# Side-chain changes in a minibinder against a DUF3168 domain-containing protein

The target is a DUF3168 domain-containing protein, or possibly one domain of it. Its binding site is a face of β-strands, bordered by loops and helical residues, where hydrophobic and charged side chains mingle.

Target sequence: MSRHPIVRIYNLLIKDDDLKTLLKSEKSPKIFTFDIPENYQKKEYTPLIRITEILLENTLYRDGDSEYYRFLFAVEAMGNDINTTHAVSERVNDIVKSHNGRVISRDLSKEDKLGIFNQMNEYQIILPVKETL

Starting binder sequence: GEAELRALFERIRGMFRSRKHTPEELEDVVHRFLAVLRESGDVTEEEIARMRRLLAAHRRAREEGEGTRAMLALADIYLFARQLFVNYLARHR

The 93-residue binder meets this site mainly through helix 4, with help from helix 1. All structures and binding effects here are computed; none are measured. Each step makes changes to the parent, meaning the best binder so far, and is judged against it.

## Step 1: Leu72Gln and Val86Phe

How would you characterise the effect of Leu72Gln with Val86Phe on binding?

Very unfavourable: predicted binding suffers greatly, and the parent stays. On helix 4, the binder's Leu72 rests against target Ile36, Gln41 and Met78, and its Val86 against target Ile54 and Leu55. The variant cannot be placed reliably, so added polarity at 72 and added bulk at 86 are only possible causes.

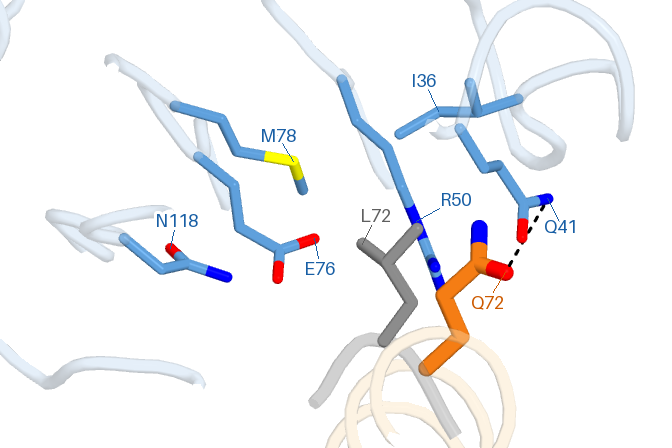
Leu72Gln, with the old side chain gray, the new one orange, and target residues including Ile36, Gln41 and Met78 blue. Here and below, any dashes link polar atoms that lie close in one sampled model; the text follows the consensus of the predictions, so the two can differ.

## Step 2: Arg19Lys and Val86Gly

Would you expect Arg19Lys with Val86Gly to loosen the binder's hold?

Yes, the modelled hold loosens, and neither change is kept. Binder loop residue 19 only grazes the target in either form, while glycine at 86 gives up valine's packing against target Ile54 and Leu55. That lost hydrophobic contact is the likelier cause.

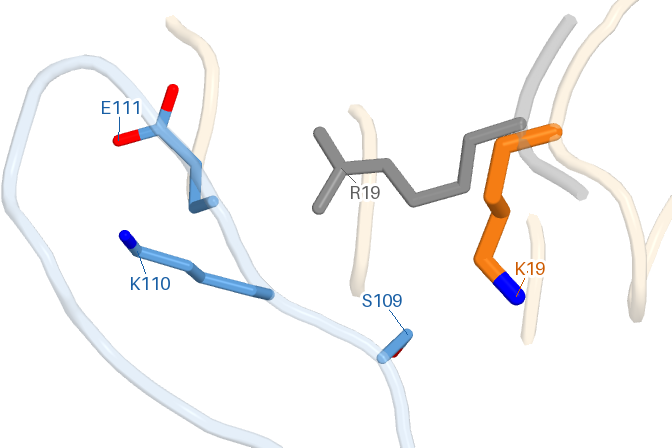
Arg19Lys beside target Ser109, Lys110 and Glu111.

## Step 3: Ala75Leu and Tyr78Phe

What do you predict Ala75Leu with Tyr78Phe does to target engagement?

Much weaker engagement is predicted, so the parent stays. On helix 4, the binder's Ala75 lightly touches target Arg50, Glu76, Asn118 and Met120, while its Tyr78 lies against target Met120 and hydrogen-bonds to Glu122. Leucine may be too large for the gap, and phenylalanine lacks the hydroxyl, but no trustworthy complex emerges to test either idea.

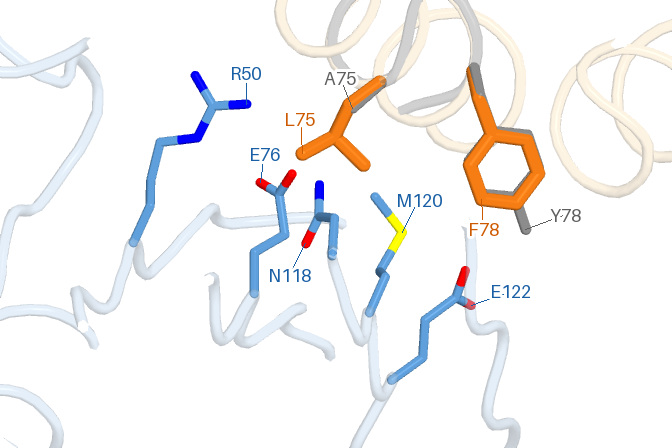
Ala75Leu and Tyr78Phe laid onto the parent's pose, near target Arg50, Met120 and Glu122.

## Step 4: Arg13Glu and Asn87Gln

Does Arg13Glu with Asn87Gln give the target a stronger partner than the parent?

No, the prediction is an equivalent partner, and the parent stays. Binder residue 13, on helix 1, makes no lasting contact in either form, and Gln87 on helix 4 merely brushes target Ile54 and Leu55.

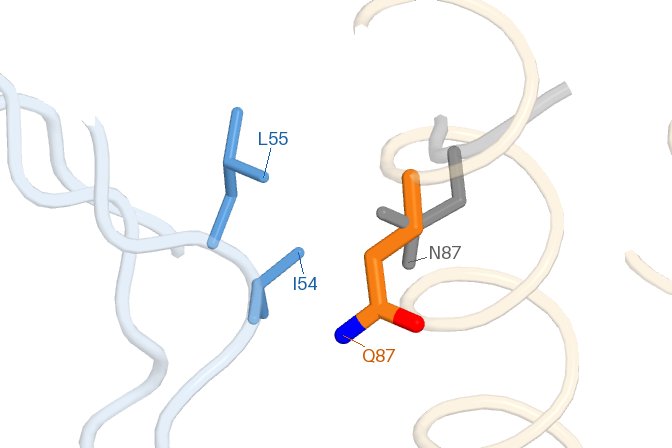
Asn87Gln beside target Ile54 and Leu55.

## Step 5: Leu72Glu

If we introduce Leu72Glu, should the binder improve?

No, a steep decline is expected, and the change is dropped. The model finds no dependable placement for this variant. A carboxylate is probably costly to bury where leucine covers target Ile36 and Met78, which fits the poor result of the variant carrying polar glutamine there.

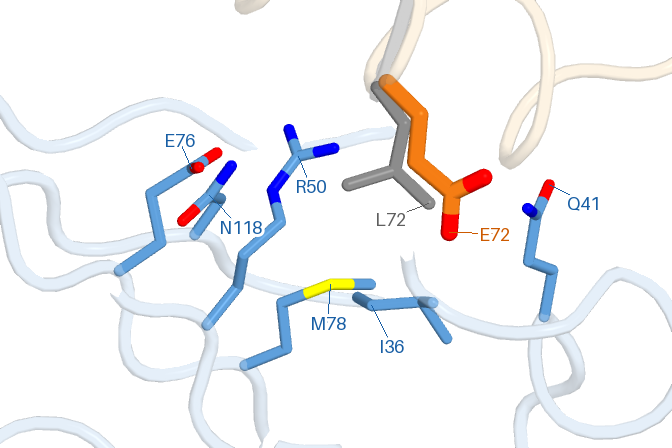
Leu72Glu laid onto the parent's pose, near target Ile36, Gln41, Glu76 and Met78.

## Step 6: Phe16Glu and Arg69Leu

In the model, does Phe16Glu with Arg69Leu tighten or loosen the complex?

It loosens the modelled complex, so the parent stays. The binder's Phe16, on helix 1, lies against target Asp107 and Met120, whereas glutamate only skims target Ser109 and Met120. Binder residue 69 makes little contact either way, so replacing the ring with an acid near an aspartate probably matters more.

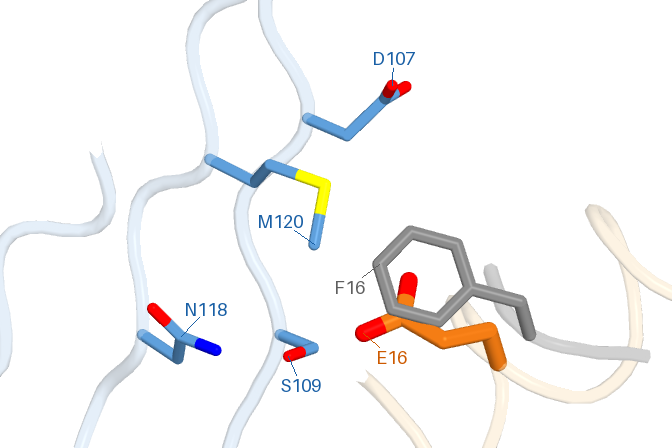
Phe16Glu among target Asp107, Ser109, Asn118 and Met120.

## Step 7: Arg17Lys and Ala90Val

How would you characterise the effect of Arg17Lys with Ala90Val?

Favourable: predicted binding improves, and both changes are carried forward. Lysine on helix 1 preserves arginine's salt bridge to target Asp107. On helix 4, valine reaches target Leu55, where alanine has no stable contact, and the binder's Arg69 also gains a salt bridge to target Glu38. The added hydrophobic packing is a plausible cause, though it is not tested alone.

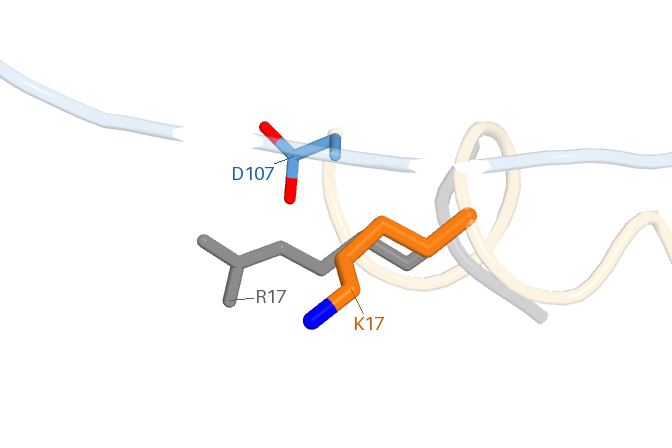
Arg17Lys beside target Asp107.

## Step 8: Thr68Phe

Would you expect Thr68Phe to loosen the binder's hold?

No, it tightens the predicted hold, and the variant becomes the parent. Threonine at this helix 4 position touches target Gln41 and Ile116. Phenylalanine keeps those partners and reaches target Lys42, Leu48 and Leu114. The ring appears to fill a partly hydrophobic patch that threonine is too small to cover.

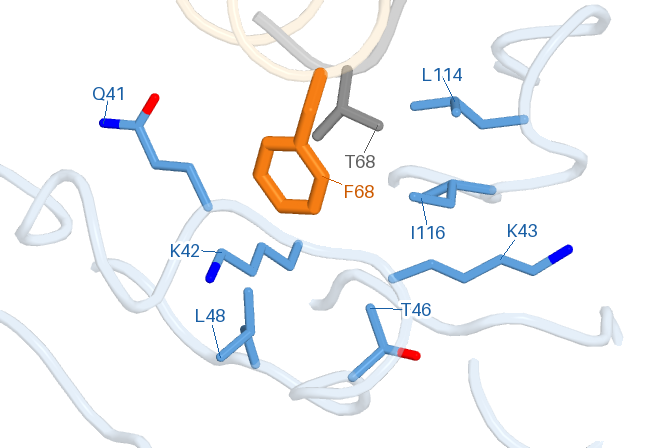
Thr68Phe among target Gln41, Lys42, Leu48, Leu114 and Ile116.

## Step 9: Leu72Tyr and Tyr78Arg

What consequence do you predict for engagement from Leu72Tyr with Tyr78Arg?

Stronger engagement is predicted, and both changes join the parent. The binder's Tyr72 retains leucine's packing partners, leans on target Arg50, and hydrogen-bonds to that arginine and the backbone of target Ile36. The binder's Arg78 stays against target Met120 and forms salt bridges with Asp107 and Glu122. Each pairs a nonpolar body with a polar tip, which seems to suit this mixed surface, but neither can be credited alone.

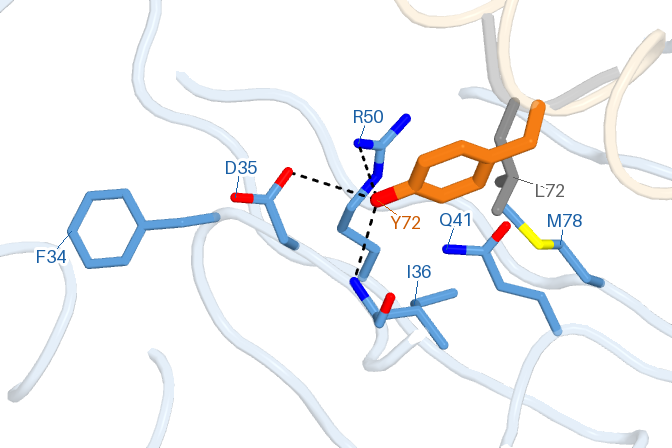
Leu72Tyr among target Ile36, Gln41, Arg50 and Met78.

## Step 10: Arg78His

Does Arg78His give the target a stronger partner?

No, an equivalent one is predicted, and arginine stays. Histidine keeps the contact with target Met120 but loses the salt bridges to Asp107 and Glu122. Those charge pairs therefore seem to contribute less than their appearance suggests.

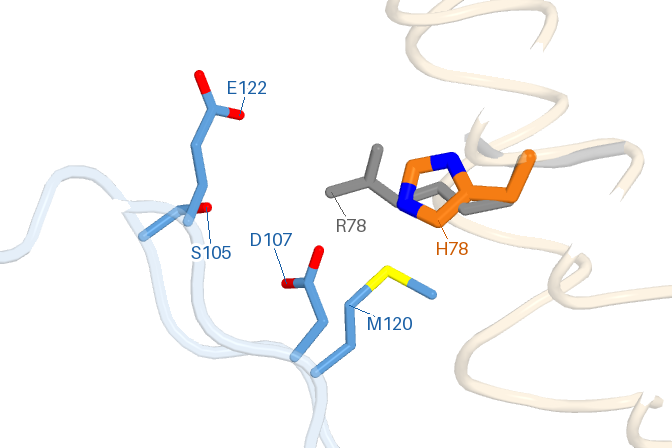
Arg78His near target Asp107, Met120 and Glu122.

## Step 11: Leu79Ala and Arg93Val

If we introduce Leu79Ala with Arg93Val, should the binder improve?

No, a decline is expected, and the parent stays. Alanine, midway along helix 4, loses leucine's packing against target Thr52 and Met120. Valine at the binder's C-terminus loses a salt bridge to target Glu57, but also removes a positive charge near target Arg70. A gap at 79 is a plausible cause, though either change could contribute.

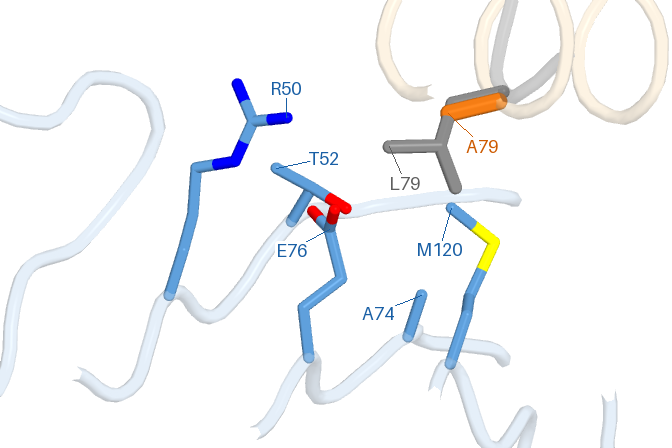
Leu79Ala near target Thr52, Ala74 and Met120.

## Step 12: Met71Leu and Arg82Lys

Does Met71Leu with Arg82Lys tighten or loosen the modelled complex?

Neither; the computed hold is about the same, and the parent stays. On helix 4, leucine still touches target Glu111 and Ile116, trading Met78 for Asn118. Lysine keeps arginine's contact with target Ile54 and its salt bridge to Glu122. Similar side chains apparently do similar work here.

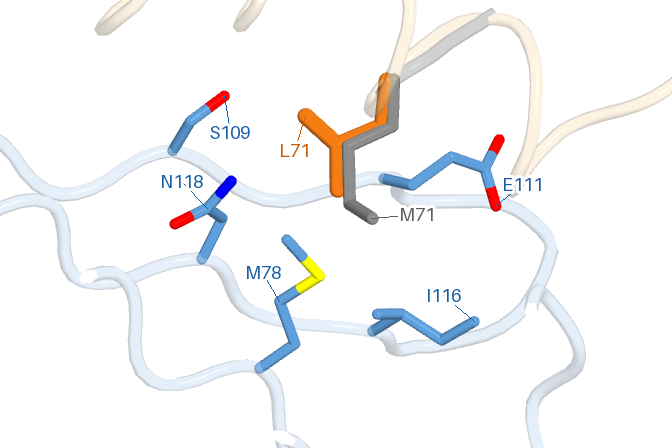
Met71Leu among target Met78, Glu111, Ile116 and Asn118.

## Step 13: Val86Glu and Arg93Trp

How would you characterise the effect of Val86Glu with Arg93Trp?

Neutral: predicted binding is essentially unaltered, and neither is kept. Glutamate lies against the target's Ile54 and Leu72, perhaps supplying carbon contact that glycine cannot. Tryptophan finds no lasting partner, and the salt bridge to target Glu57 disappears. Tolerance of that loss points toward Leu79Ala as the main problem in step 11.

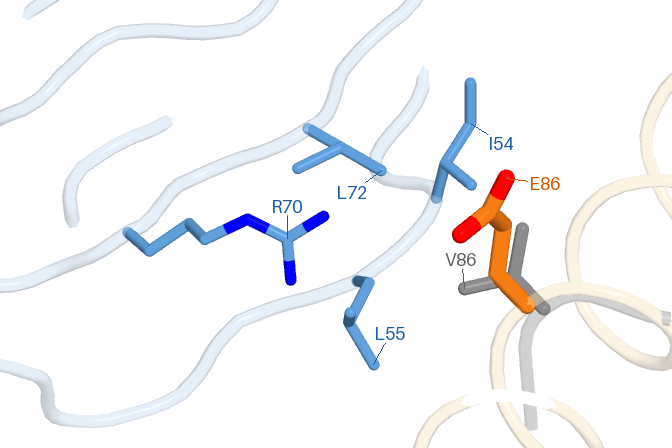
Val86Glu near target Ile54, Leu55, Arg70 and Leu72.

## Step 14: Lys17Arg and Asn87Arg

Would you expect Lys17Arg with Asn87Arg to loosen the hold?

No, the predicted hold is about the same, and the parent stays. In this parent, Lys17 simply rests against target Asp107; arginine adds a salt bridge, while the binder's Arg87 makes no stable contact. The two bases look interchangeable at 17, suggesting that Ala90Val matters more in step 7.

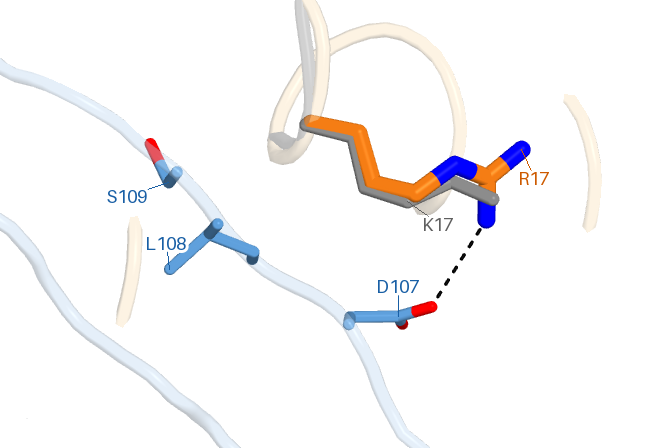
Lys17Arg beside target Asp107, Leu108 and Ser109.

## Step 15: Tyr72Ile and Leu79Ile

What do you predict Tyr72Ile with Leu79Ile does to engagement?

No real change is predicted, so the parent stays. The binder's Ile72 loses tyrosine's hydrogen bonds and keeps only target Met78, while its Ile79 holds target Thr52 and Met120 and adds Ala74. A new salt bridge from binder Arg19 to target Glu111 might compensate, or the lost contacts may be worth little.

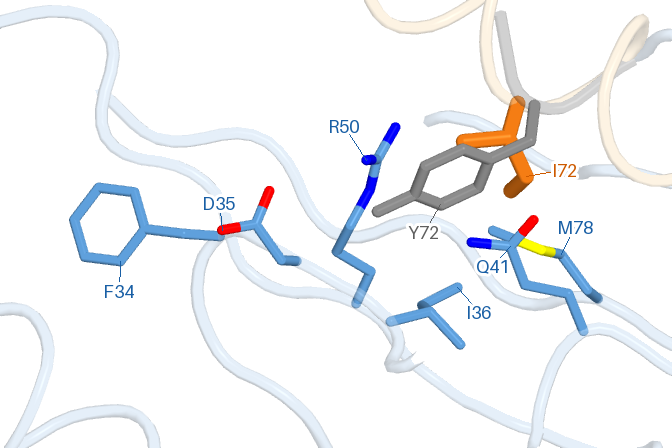
Tyr72Ile among target Ile36, Gln41, Arg50 and Met78.

## Step 16: Arg69Val

Does Arg69Val give the target a stronger partner than the parent?

No, the model rates them about equal, and arginine stays. Valine on helix 4 gives up the salt bridge to target Glu38 and only brushes Gln41. That bridge is probably worth little, as is common where water competes for charged groups.

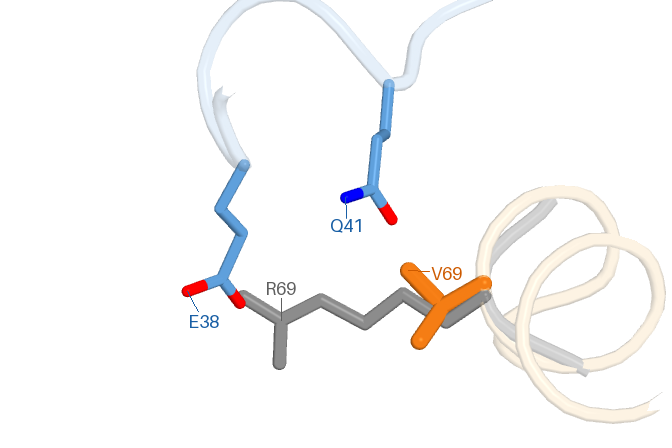
Arg69Val beside target Glu38 and Gln41.

## Step 17: Gly65Gln

If we introduce Gly65Gln, should the binder improve?

No meaningful change is expected, and glycine stays. This binder loop position only grazes target Lys113 with either residue, so the added side chain seems to have little to grip.

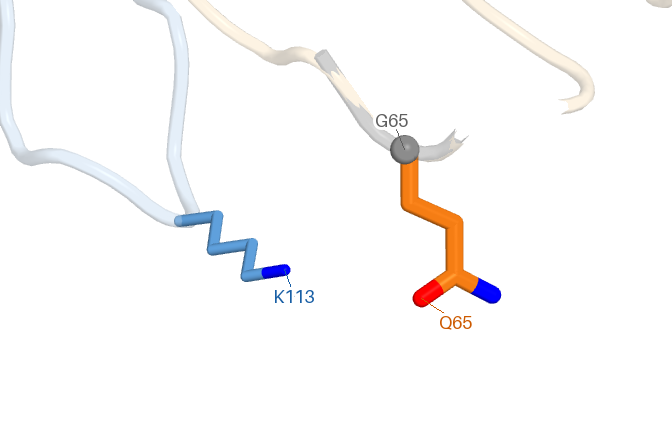
Gly65Gln beside target Lys113.

## Step 18: Tyr72Ile

In the model, does Tyr72Ile alone tighten or loosen the complex?

Neither; predicted binding is about the same, and tyrosine stays. Isoleucine sits against target Gln41 and Met78, without the hydrogen bonds to Ile36 and Arg50. Since leucine, isoleucine and tyrosine all serve at binder position 72, while the glutamine and glutamate variants fare badly, hydrophobic bulk appears to be the main requirement. With step 10, this leaves the source of step 9's gain unresolved.

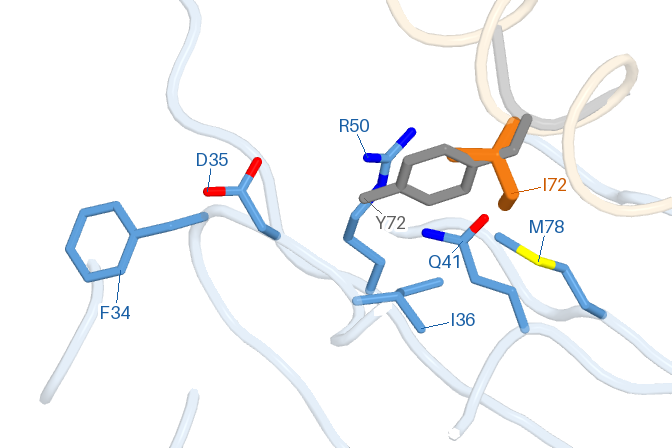
Tyr72Ile near target Ile36, Gln41, Arg50 and Met78.

## Step 19: Phe68Trp and Asp76Gly

How would you characterise the effect of Phe68Trp with Asp76Gly?

Neutral: predicted binding is about the same, and the parent stays. Tryptophan keeps phenylalanine's partners, reaches target Thr46 and hydrogen-bonds to Gln41. Glycine, also on helix 4, loses the salt bridge to target Arg50, and binder Met71 and Tyr72 lose their packing against target Met78. Gains and losses may cancel, or both may be small.

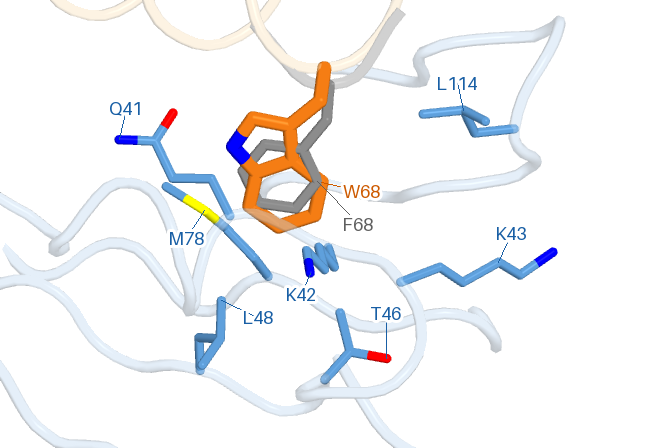
Phe68Trp among target Gln41, Lys42, Thr46, Leu48 and Met78.

## The final design

The best design is the variant from step 9, which ranks far above the start in predicted binding. It carries Arg17Lys, Thr68Phe, Leu72Tyr, Tyr78Arg and Ala90Val.

Final binder sequence: GEAELRALFERIRGMFKSRKHTPEELEDVVHRFLAVLRESGDVTEEEIARMRRLLAAHRRAREEGEGFRAMYALADIRLFARQLFVNYLVRHR

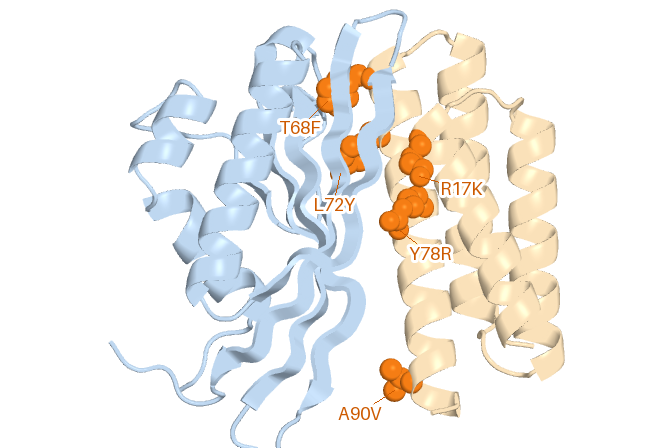
The whole final complex, with the target pale blue, the binder pale orange, and side chains that differ from the start as orange spheres.

## What this target wants from a binder

The predictions favour hydrophobic contact along binder helix 4. The clearest evidence is for an aromatic ring at 68, against target Leu48 and Ile116, and for tyrosine, isoleucine or leucine at 72, against target Met78. Paired changes also point to leucine or isoleucine at 79, a side chain at 86 that reaches target Ile54, valine at 90 against target Leu55, and phenylalanine at 16 on helix 1 against target Met120.

Charged positions look more forgiving. Lysine or arginine serves at binder positions 17 and 82, facing target Asp107 and Glu122 respectively, and arginine or histidine serves at 78. The salt bridges from binder positions 69, 78 and 93 each seem dispensable.

The predictions argue against glutamate at binder position 72. Less certainly, because they come in pairs, they disfavour glutamine at 72, glutamate at 16, alanine at 79, glycine or phenylalanine at 86, and leucine at 75 combined with phenylalanine at 78.